# Designing a minibinder against an EthD domain protein

The target is an EthD domain-containing protein from Sinimarinibacterium flocculans.

Target sequence: MLIFAKRRQDLSYDDFVAGYESSHVGLVDALTRSGLHKEMRAYCRNYLRHGHALSAPGRHVDFDLVVEAEFACAEDFALTMRNIAGDDEALDRVNADFDRLLDRSSLRYVVVDERDGGPLAASR

The binder is a 67-residue miniprotein with three helices.

Starting sequence: SENELILVLVEMAIELIPIKDEEEQEELAEEAVKEYLKENGIDVSEEEKEEMKKMLLKMIMVMKLMA

Backbone model:
Amino acid sequence: MLIFAKRRQDLSYDDFVAGYESSHVGLVDALTRSGLHKEMRAYCRNYLRHGHALSAPGRHVDFDLVVEAEFACAEDFALTMRNIAGDDEALDRVNADFDRLLDRSSLRYVVVDERDGGPLAASR
Amino acid sequence: SENELILVLVEMAIELIPIKDEEEQEELAEEAVKEYLKENGIDVSEEEKEEMKKMLLKMIMVMKLMA
């Protein structure tokens, strides 16, 4: 699954990246260590560098973050959802953290068909 | 199955997560549950409908974590 989001307007890019990595990712890690959140096969945060020379100057992509989140199977995902939904303290921590960092109305969730390997992987 | 219901609720939650007004979000969650039950011919008590709505609202909160 890919998740697209904008940071809150009052955050600088650097403050957003530091806050998201320390707070949000730290929460995901804590819930994984407690067993409520099942281990993900992939959890990648892609912070979009709009000022980079290779990025389009017109901001053709109007997001600050693209997350890849992938479980080993649908059961692990469903169990994670049930476990956290059944724990009021975990729910409170999730909600207390989220709206400080992201523009909630910007969120887009999409399931993708991933293809890995290709020309570079063919040399293996 | 229980996992199938969770996935259905998650699909609804994805549509509702951008709604900032909590009262509006709760009203839309109630409507989403009612429509799902009607479309699938599922007849449940009013108490059970309310519990499904509460679970949907919790799914919205948990889906924020996936970001």

The site combines helices, strands and loops of the target. Binder helix 1 lies along target F77, A78, M81 and R82 and extends toward L107 and Y109. The loop after it meets the target's polar D103, R104 and S105. Binder helix 3 passes target A85 and L91 and ends among target Y20, H24, V94 and F98.

All structures and outcomes here are computed by a predictive model, and none has been confirmed by experiment. Each candidate makes substitutions in the baseline, the best binder design so far.

## 1. N3F, I6M and P18F

In binder helix 1, N3 touches target A78 and hydrogen-bonds to R82, while I6 rests on target A78, M81 and R82. Binder P18, in the loop, lies against target S105.

The candidate scores far below the baseline and is dropped. It has no reliable bound arrangement. Larger side chains may crowd the interface, but no single substitution can be blamed.

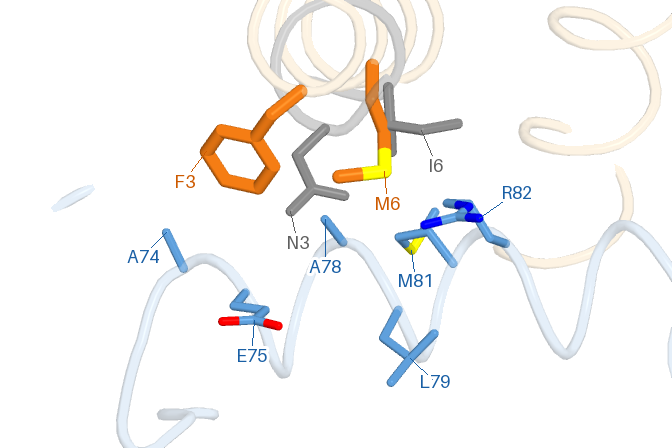
I6M and N3F laid onto the baseline pose near target A78, M81 and R82, with old side chains gray, new ones orange and target residues blue. Each close-up shows one of several predicted models, with close polar atoms joined by dashes; the description keeps to bonds found in a majority of the models.

## 2. P18E

This substitution puts glutamate in place of the binder proline that touches target S105.

The predicted loss is large, and the baseline stands. The binder cannot be placed with confidence. Perhaps the loop accommodates a long side chain poorly here, or suffers from gaining a charge while losing proline's rigidity.

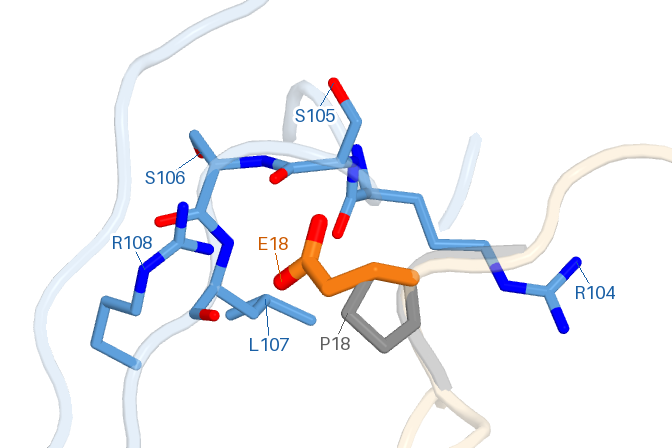
P18E laid onto the baseline pose, beside target R104, S105 and R108.

## 3. I17V, M59I and M63L

Binder I17 contacts target L107 and Y109 and makes a backbone hydrogen bond to R104. In helix 3, binder M59 touches target M81, while binder M63 meets target F77 and Y109, with a backbone hydrogen bond to the latter.

The combination is predicted to be advantageous and becomes the baseline. V17 keeps its nonpolar contacts but loses the bond to target R104, as does binder I19. I59 has no consistent partner in this model, and L63 retains only target Y109, hydrogen bond included. Elsewhere, binder L7 gains target A78 and binder A67 loses target F98.

These contacts do not readily explain the gain. Branched side chains may cost less to hold in place than flexible methionines, though no substitution is isolated.

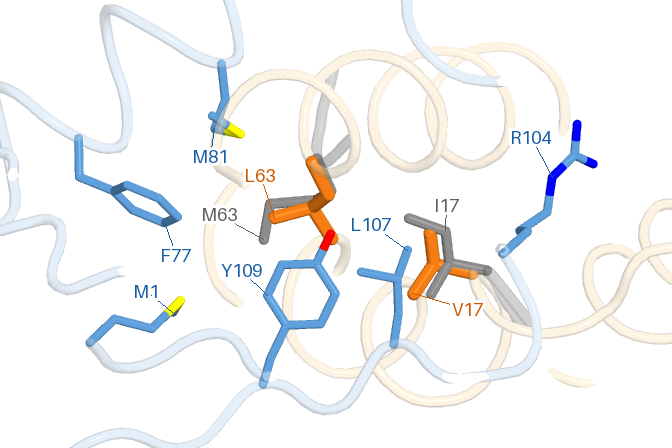
I17V and M63L with target F77, R104, L107 and Y109.

## 4. M61T

Binder M61, in helix 3, leans on target L91. Threonine is shorter and branches close to the backbone.

This candidate scores above the baseline, so M61T is carried forward. T61 keeps target L91 and adds V94. A compact side chain probably fits against this target helix more snugly than a long one.

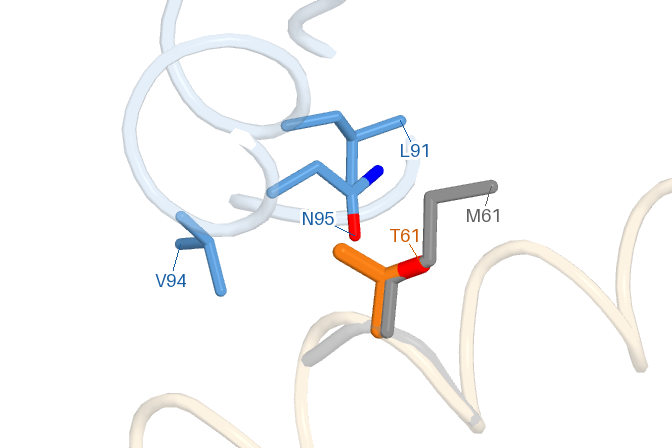
M61T beside target L91, V94 and N95.

## 5. E2P, I60T and A67N

Binder E2 forms a salt bridge with target R82, and binder I60 only grazes target R104. The binder's terminal A67 makes backbone hydrogen bonds to target Y20 and Y43.

Together, the substitutions are predicted to be severely damaging and are discarded. No dependable complex emerges. Removing the salt bridge, making helix 3 more polar and enlarging the terminal residue are all possible causes.

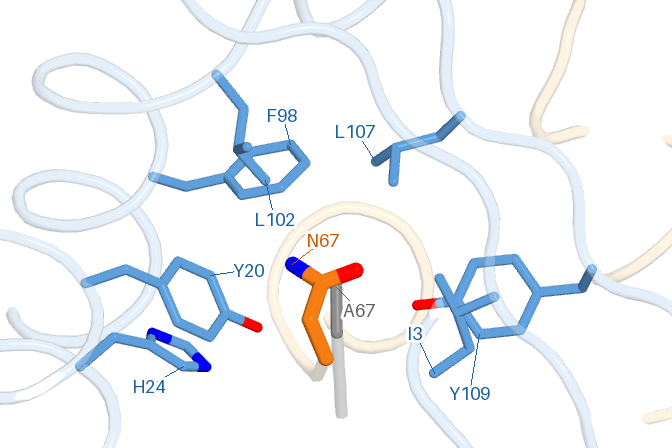
A67N among target Y20, H24, F98 and Y109.

## 6. M66L

Near the tip of helix 3, binder M66 contacts target M1, I3, F77 and Y109.

Leucine is predicted to be tolerated, but without a gain the baseline keeps methionine. L66 settles against target I3, A69 and F71. This hydrophobic region seems broad enough to hold either side chain.

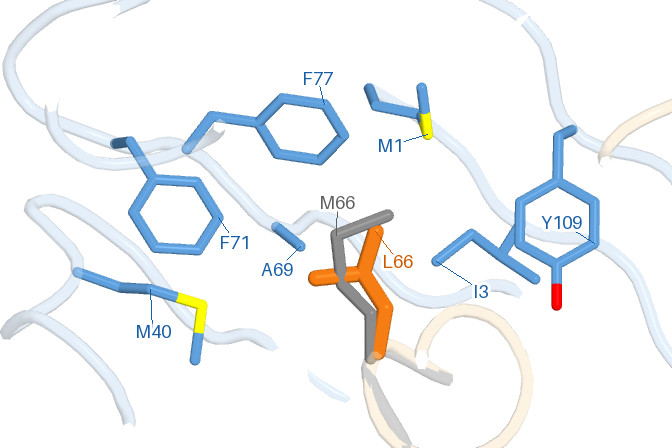
M66L with target I3, A69, F71 and F77.

## 7. E2D, M55F and K64F

Binder E2 pairs with target R82, and binder M55 brushes target A85. Binder K64 hydrogen-bonds to target N95, touches F98 and sits near the similarly charged R104.

The candidate scores about level with the baseline and is not adopted. D2 loses the salt bridge, F55 rests on target A85, and F64 nestles among target H24, F98, L102 and L107. Added nonpolar packing may offset the lost polar interactions.

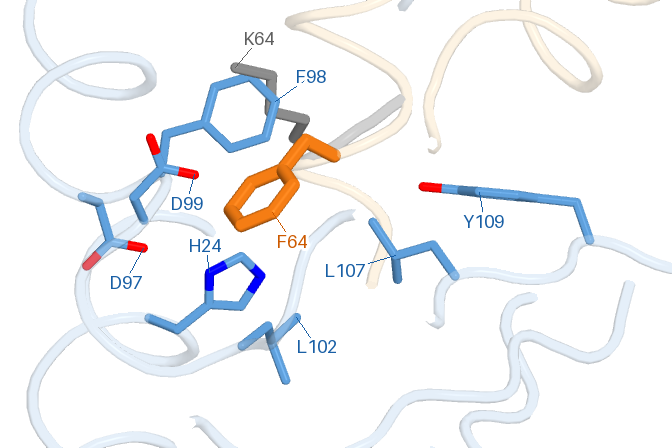
K64F amid target H24, F98, L102 and L107.

## 8. V10Y, I59M and V62L

All three binder residues touch target M81 in the current baseline. V10 also meets target F77, and V62 meets target I84 and A85.

A large predicted loss leaves the baseline unchanged. Y10 contacts target M1 and F77 but leaves M81. M59 stays on target M81, and L62 trades target A85 for L91. Binder K58 and T61 gain hydrogen bonds, while binder N3 loses target A78 and R82. Extra bulk around target M81 plausibly displaces helix 1, although the individual effects cannot be separated.

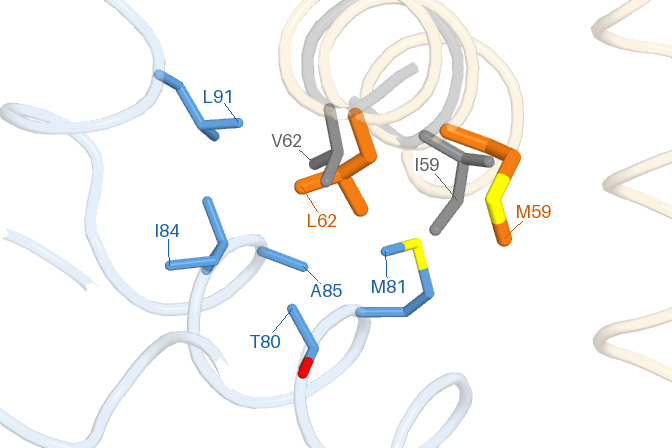
V62L and I59M facing target M81, I84, A85 and L91.

## 9. P18S, K20E and E26D

Binder P18 and K20 both touch target S105, and K20 forms a salt bridge with target D103. Binder E26, in helix 2, has no lasting contact with the target.

The result is a predicted gain, and all three substitutions enter the baseline. S18 and E20 still touch target S105, but E20 now puts a negative charge near target D103. The hydrogen bonds from binder N3 to target R82 and from binder A67 to target Y43 disappear.

The contacts do not account for this improvement. Small serine might suit the loop better than the glutamate or phenylalanine tried earlier, but the credit belongs to the set.

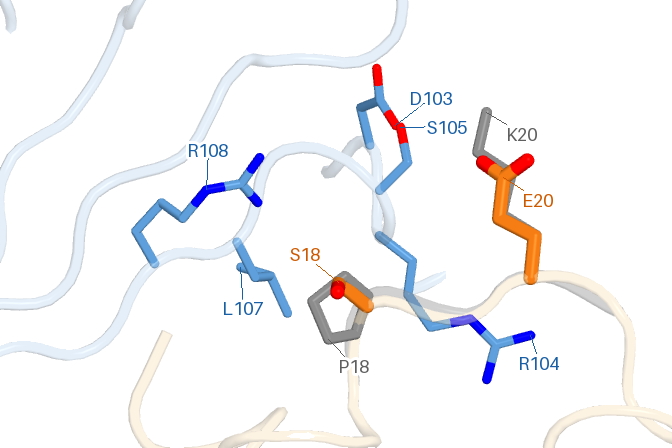
K20E and P18S near target D103, R104 and S105.

## 10. N3I, I19T and M66L

Binder N3 touches target A78, and binder I19 skims target R104. Binder M66 now lies against target F71 and M81.

Neither gain nor loss is evident in the prediction, so the baseline stays. Binder I3 spreads over target E75, A78 and L79, and L66 adds target I3 and F77. T19 makes a backbone hydrogen bond to target R104, and binder E20 bonds to target S105. Meanwhile, binder I59 and K64 lose their packing against target M81 and R104, respectively, which may cancel any benefit.

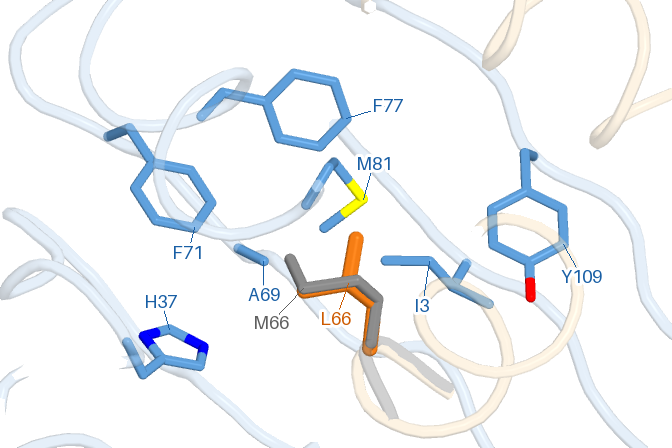
M66L with target I3, F71, F77 and M81.

## 11. N3I, E22D and L37V

Binder N3 sits on target A78, whereas E22 and L37, in binder helix 2, make no regular contact with the target.

These substitutions are predicted to be tolerated, with no advantage, and are not kept. Binder I3 touches target A78 and L79, D22 forms a salt bridge with target R104, and V37 remains uninvolved. Binder I59 and K64 lose the same packing as in candidate 10. The salt bridge may add little because water competes for both charges.

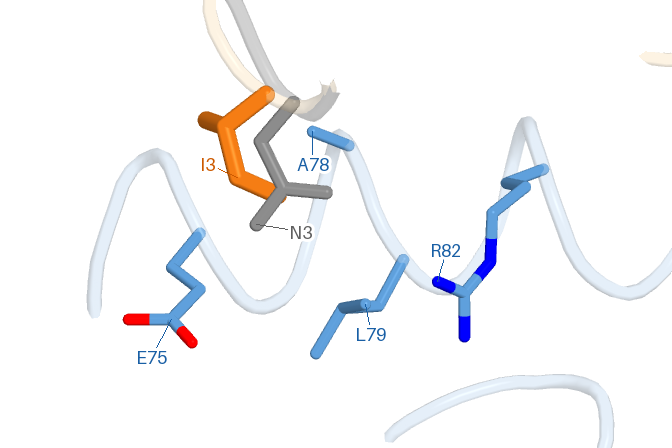
N3I beside target E75, A78, L79 and R82.

## 12. N3I, L65N and M66L

Binder L65 fits among target L27, V28, L31 and V94, with a backbone hydrogen bond to H24. Binder N3 touches target A78, and binder M66 touches target F71 and M81.

This candidate scores far below the baseline and is set aside. N65 contacts only target V94 and F98, and the hydrogen bond is gone. Binder I3 shifts to target E75 and L79, and L66 to target H37, F77 and M81. Binder L7 and L63 find new partners, but helix 1 loses some of its packing on target F77, M81 and L107.

Since N3I and M66L are tolerated in candidate 10, L65N is the likeliest cause. A polar amide is a poor match for a hydrophobic pocket.

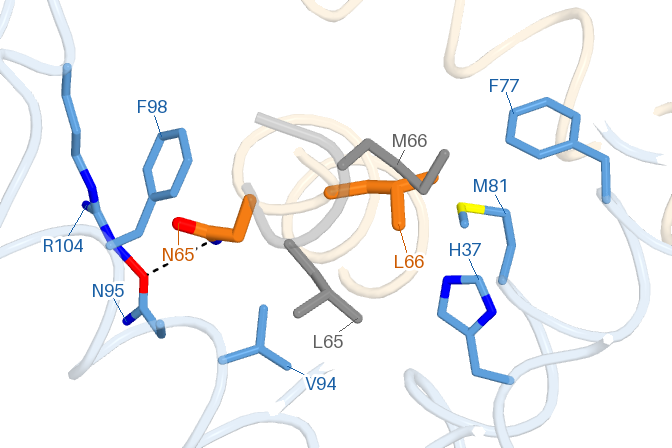
L65N and M66L near target H37, F77, M81, V94 and F98.

## 13. I19V, K58M and L65Y

Binder I19 lightly touches target R104, and binder K58 lies across target A85 and L91. Binder L65 occupies the pocket formed by target L27, V28, L31 and V94.

The trio is predicted to be highly damaging, and the baseline holds. The binder's placement is too uncertain to assign contacts. Tyrosine may be too large or polar for the pocket, consistent with candidate 12, though the other substitutions could contribute.

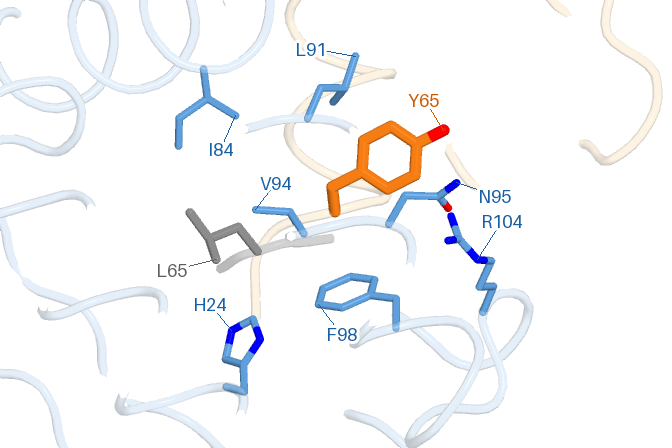
L65Y with target H24, L91, V94 and F98.

## 14. E11A

Binder E11 belongs to helix 1 but has no stable partner on the target.

Alanine scores about the same as the baseline and is not retained. A11 also stays clear of the target, suggesting that this charge matters little to the interface.

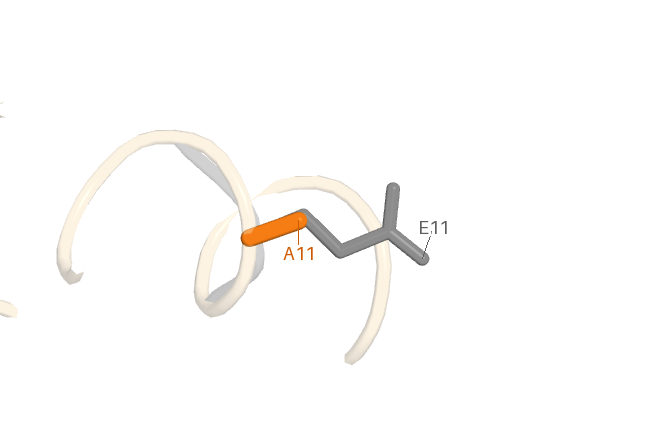
E11A, with no target residue close enough to draw.

## 15. A67T

Binder A67 ends the chain with a backbone hydrogen bond to target Y20. Threonine adds a methyl and a hydroxyl group.

This single substitution brings a large predicted loss, so alanine stays. No trustworthy binding position is found. The terminus probably has little spare room, which would also fit the loss in candidate 5, where A67N is present.

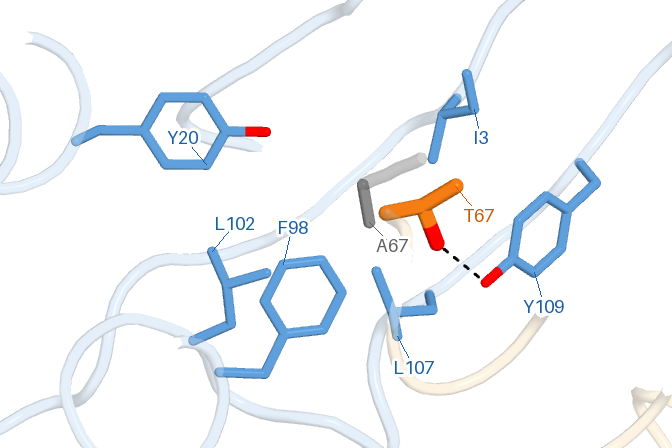
A67T among target Y20, F98, L102 and Y109.

## 16. E39D

Binder E39, in helix 2, makes no sustained contact with the target. Aspartate keeps its charge on a shorter side chain.

The substitution is predicted to be neutral, and the baseline is unchanged. D39 does not engage the target either, presumably because it lies outside the interface.

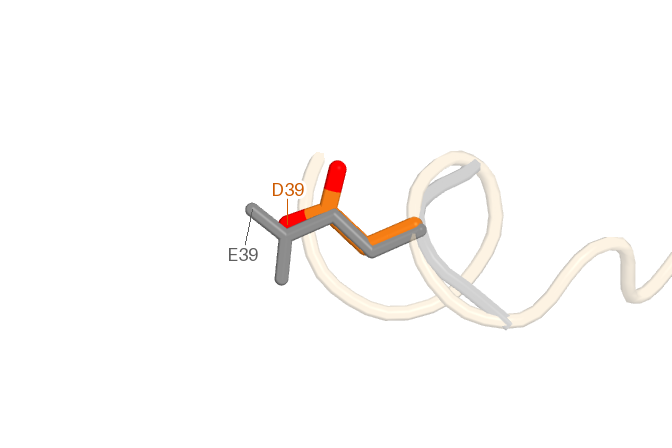
E39D, with no target residue within drawing range.

## 17. M12I

Binder M12, in helix 1, lacks a consistent target contact. Isoleucine is also nonpolar, but branched.

The candidate scores on a par with the baseline and is not carried forward. I12 gains no partner, so the exchange seems to leave the binding face undisturbed.

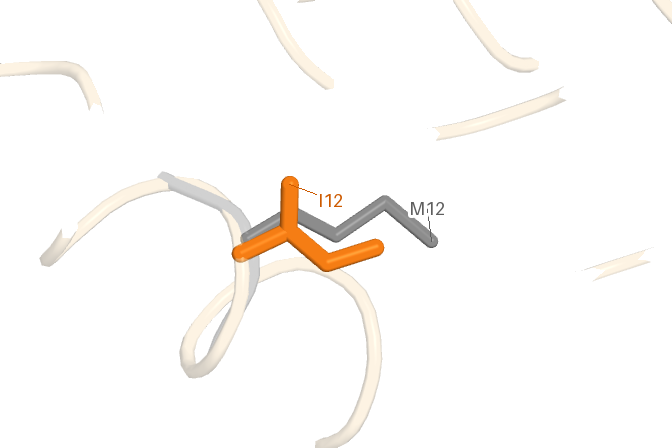
M12I, with no target residue near enough to show.

## The final design

The best design is candidate 9, which carries I17V, P18S, K20E, E26D, M59I, M61T and M63L. It scores far above the starting design, and its interface is predicted with confidence.

Final sequence: SENELILVLVEMAIELVSIEDEEEQDELAEEAVKEYLKENGIDVSEEEKEEMKKMLLKIITVLKLMA

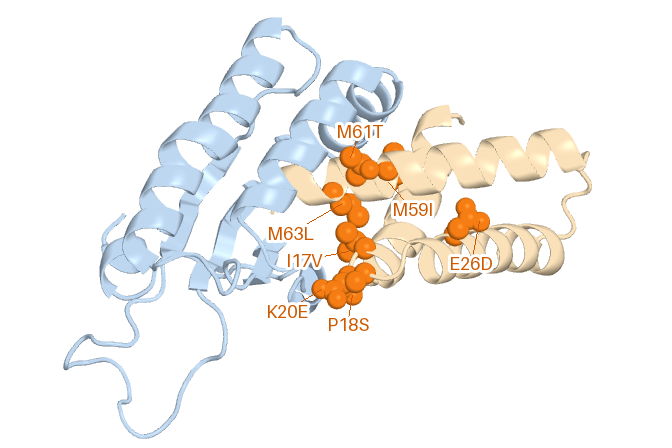
The final complex, with the target pale blue, the binder pale orange and side chains that differ from the start as orange spheres.

## What this target wants from a binder

The predictions favor a closely fitted, largely hydrophobic end to helix 3. Binder L65 fills the pocket at target L27, V28, L31 and V94, and candidates with asparagine or tyrosine there fare much worse. Binder position 67 favors small alanine, while position 66 accepts methionine or leucine. Backbone hydrogen bonds link binder L63, L65 and A67 to target Y109, H24 and Y20, respectively. At binder position 61, compact threonine gives the only gain traced to one substitution.

Binder I6, L7, V10, I59 and V62 cover the target's F77 and M81 patch, and binder I14 and V17 reach target Y109. Modest aliphatic side chains appear to suit these surfaces. In the binder loop, position 18 works with proline or, alongside K20E and E26D, serine.

The predictions argue against glutamate at binder position 18, added bulk around target M81, a polar or oversized residue at binder position 65 and a larger terminal residue. They show no clear reward for an extra salt bridge at the rim, or for the substitutions tried at binder positions 11, 12 and 39, away from the interface.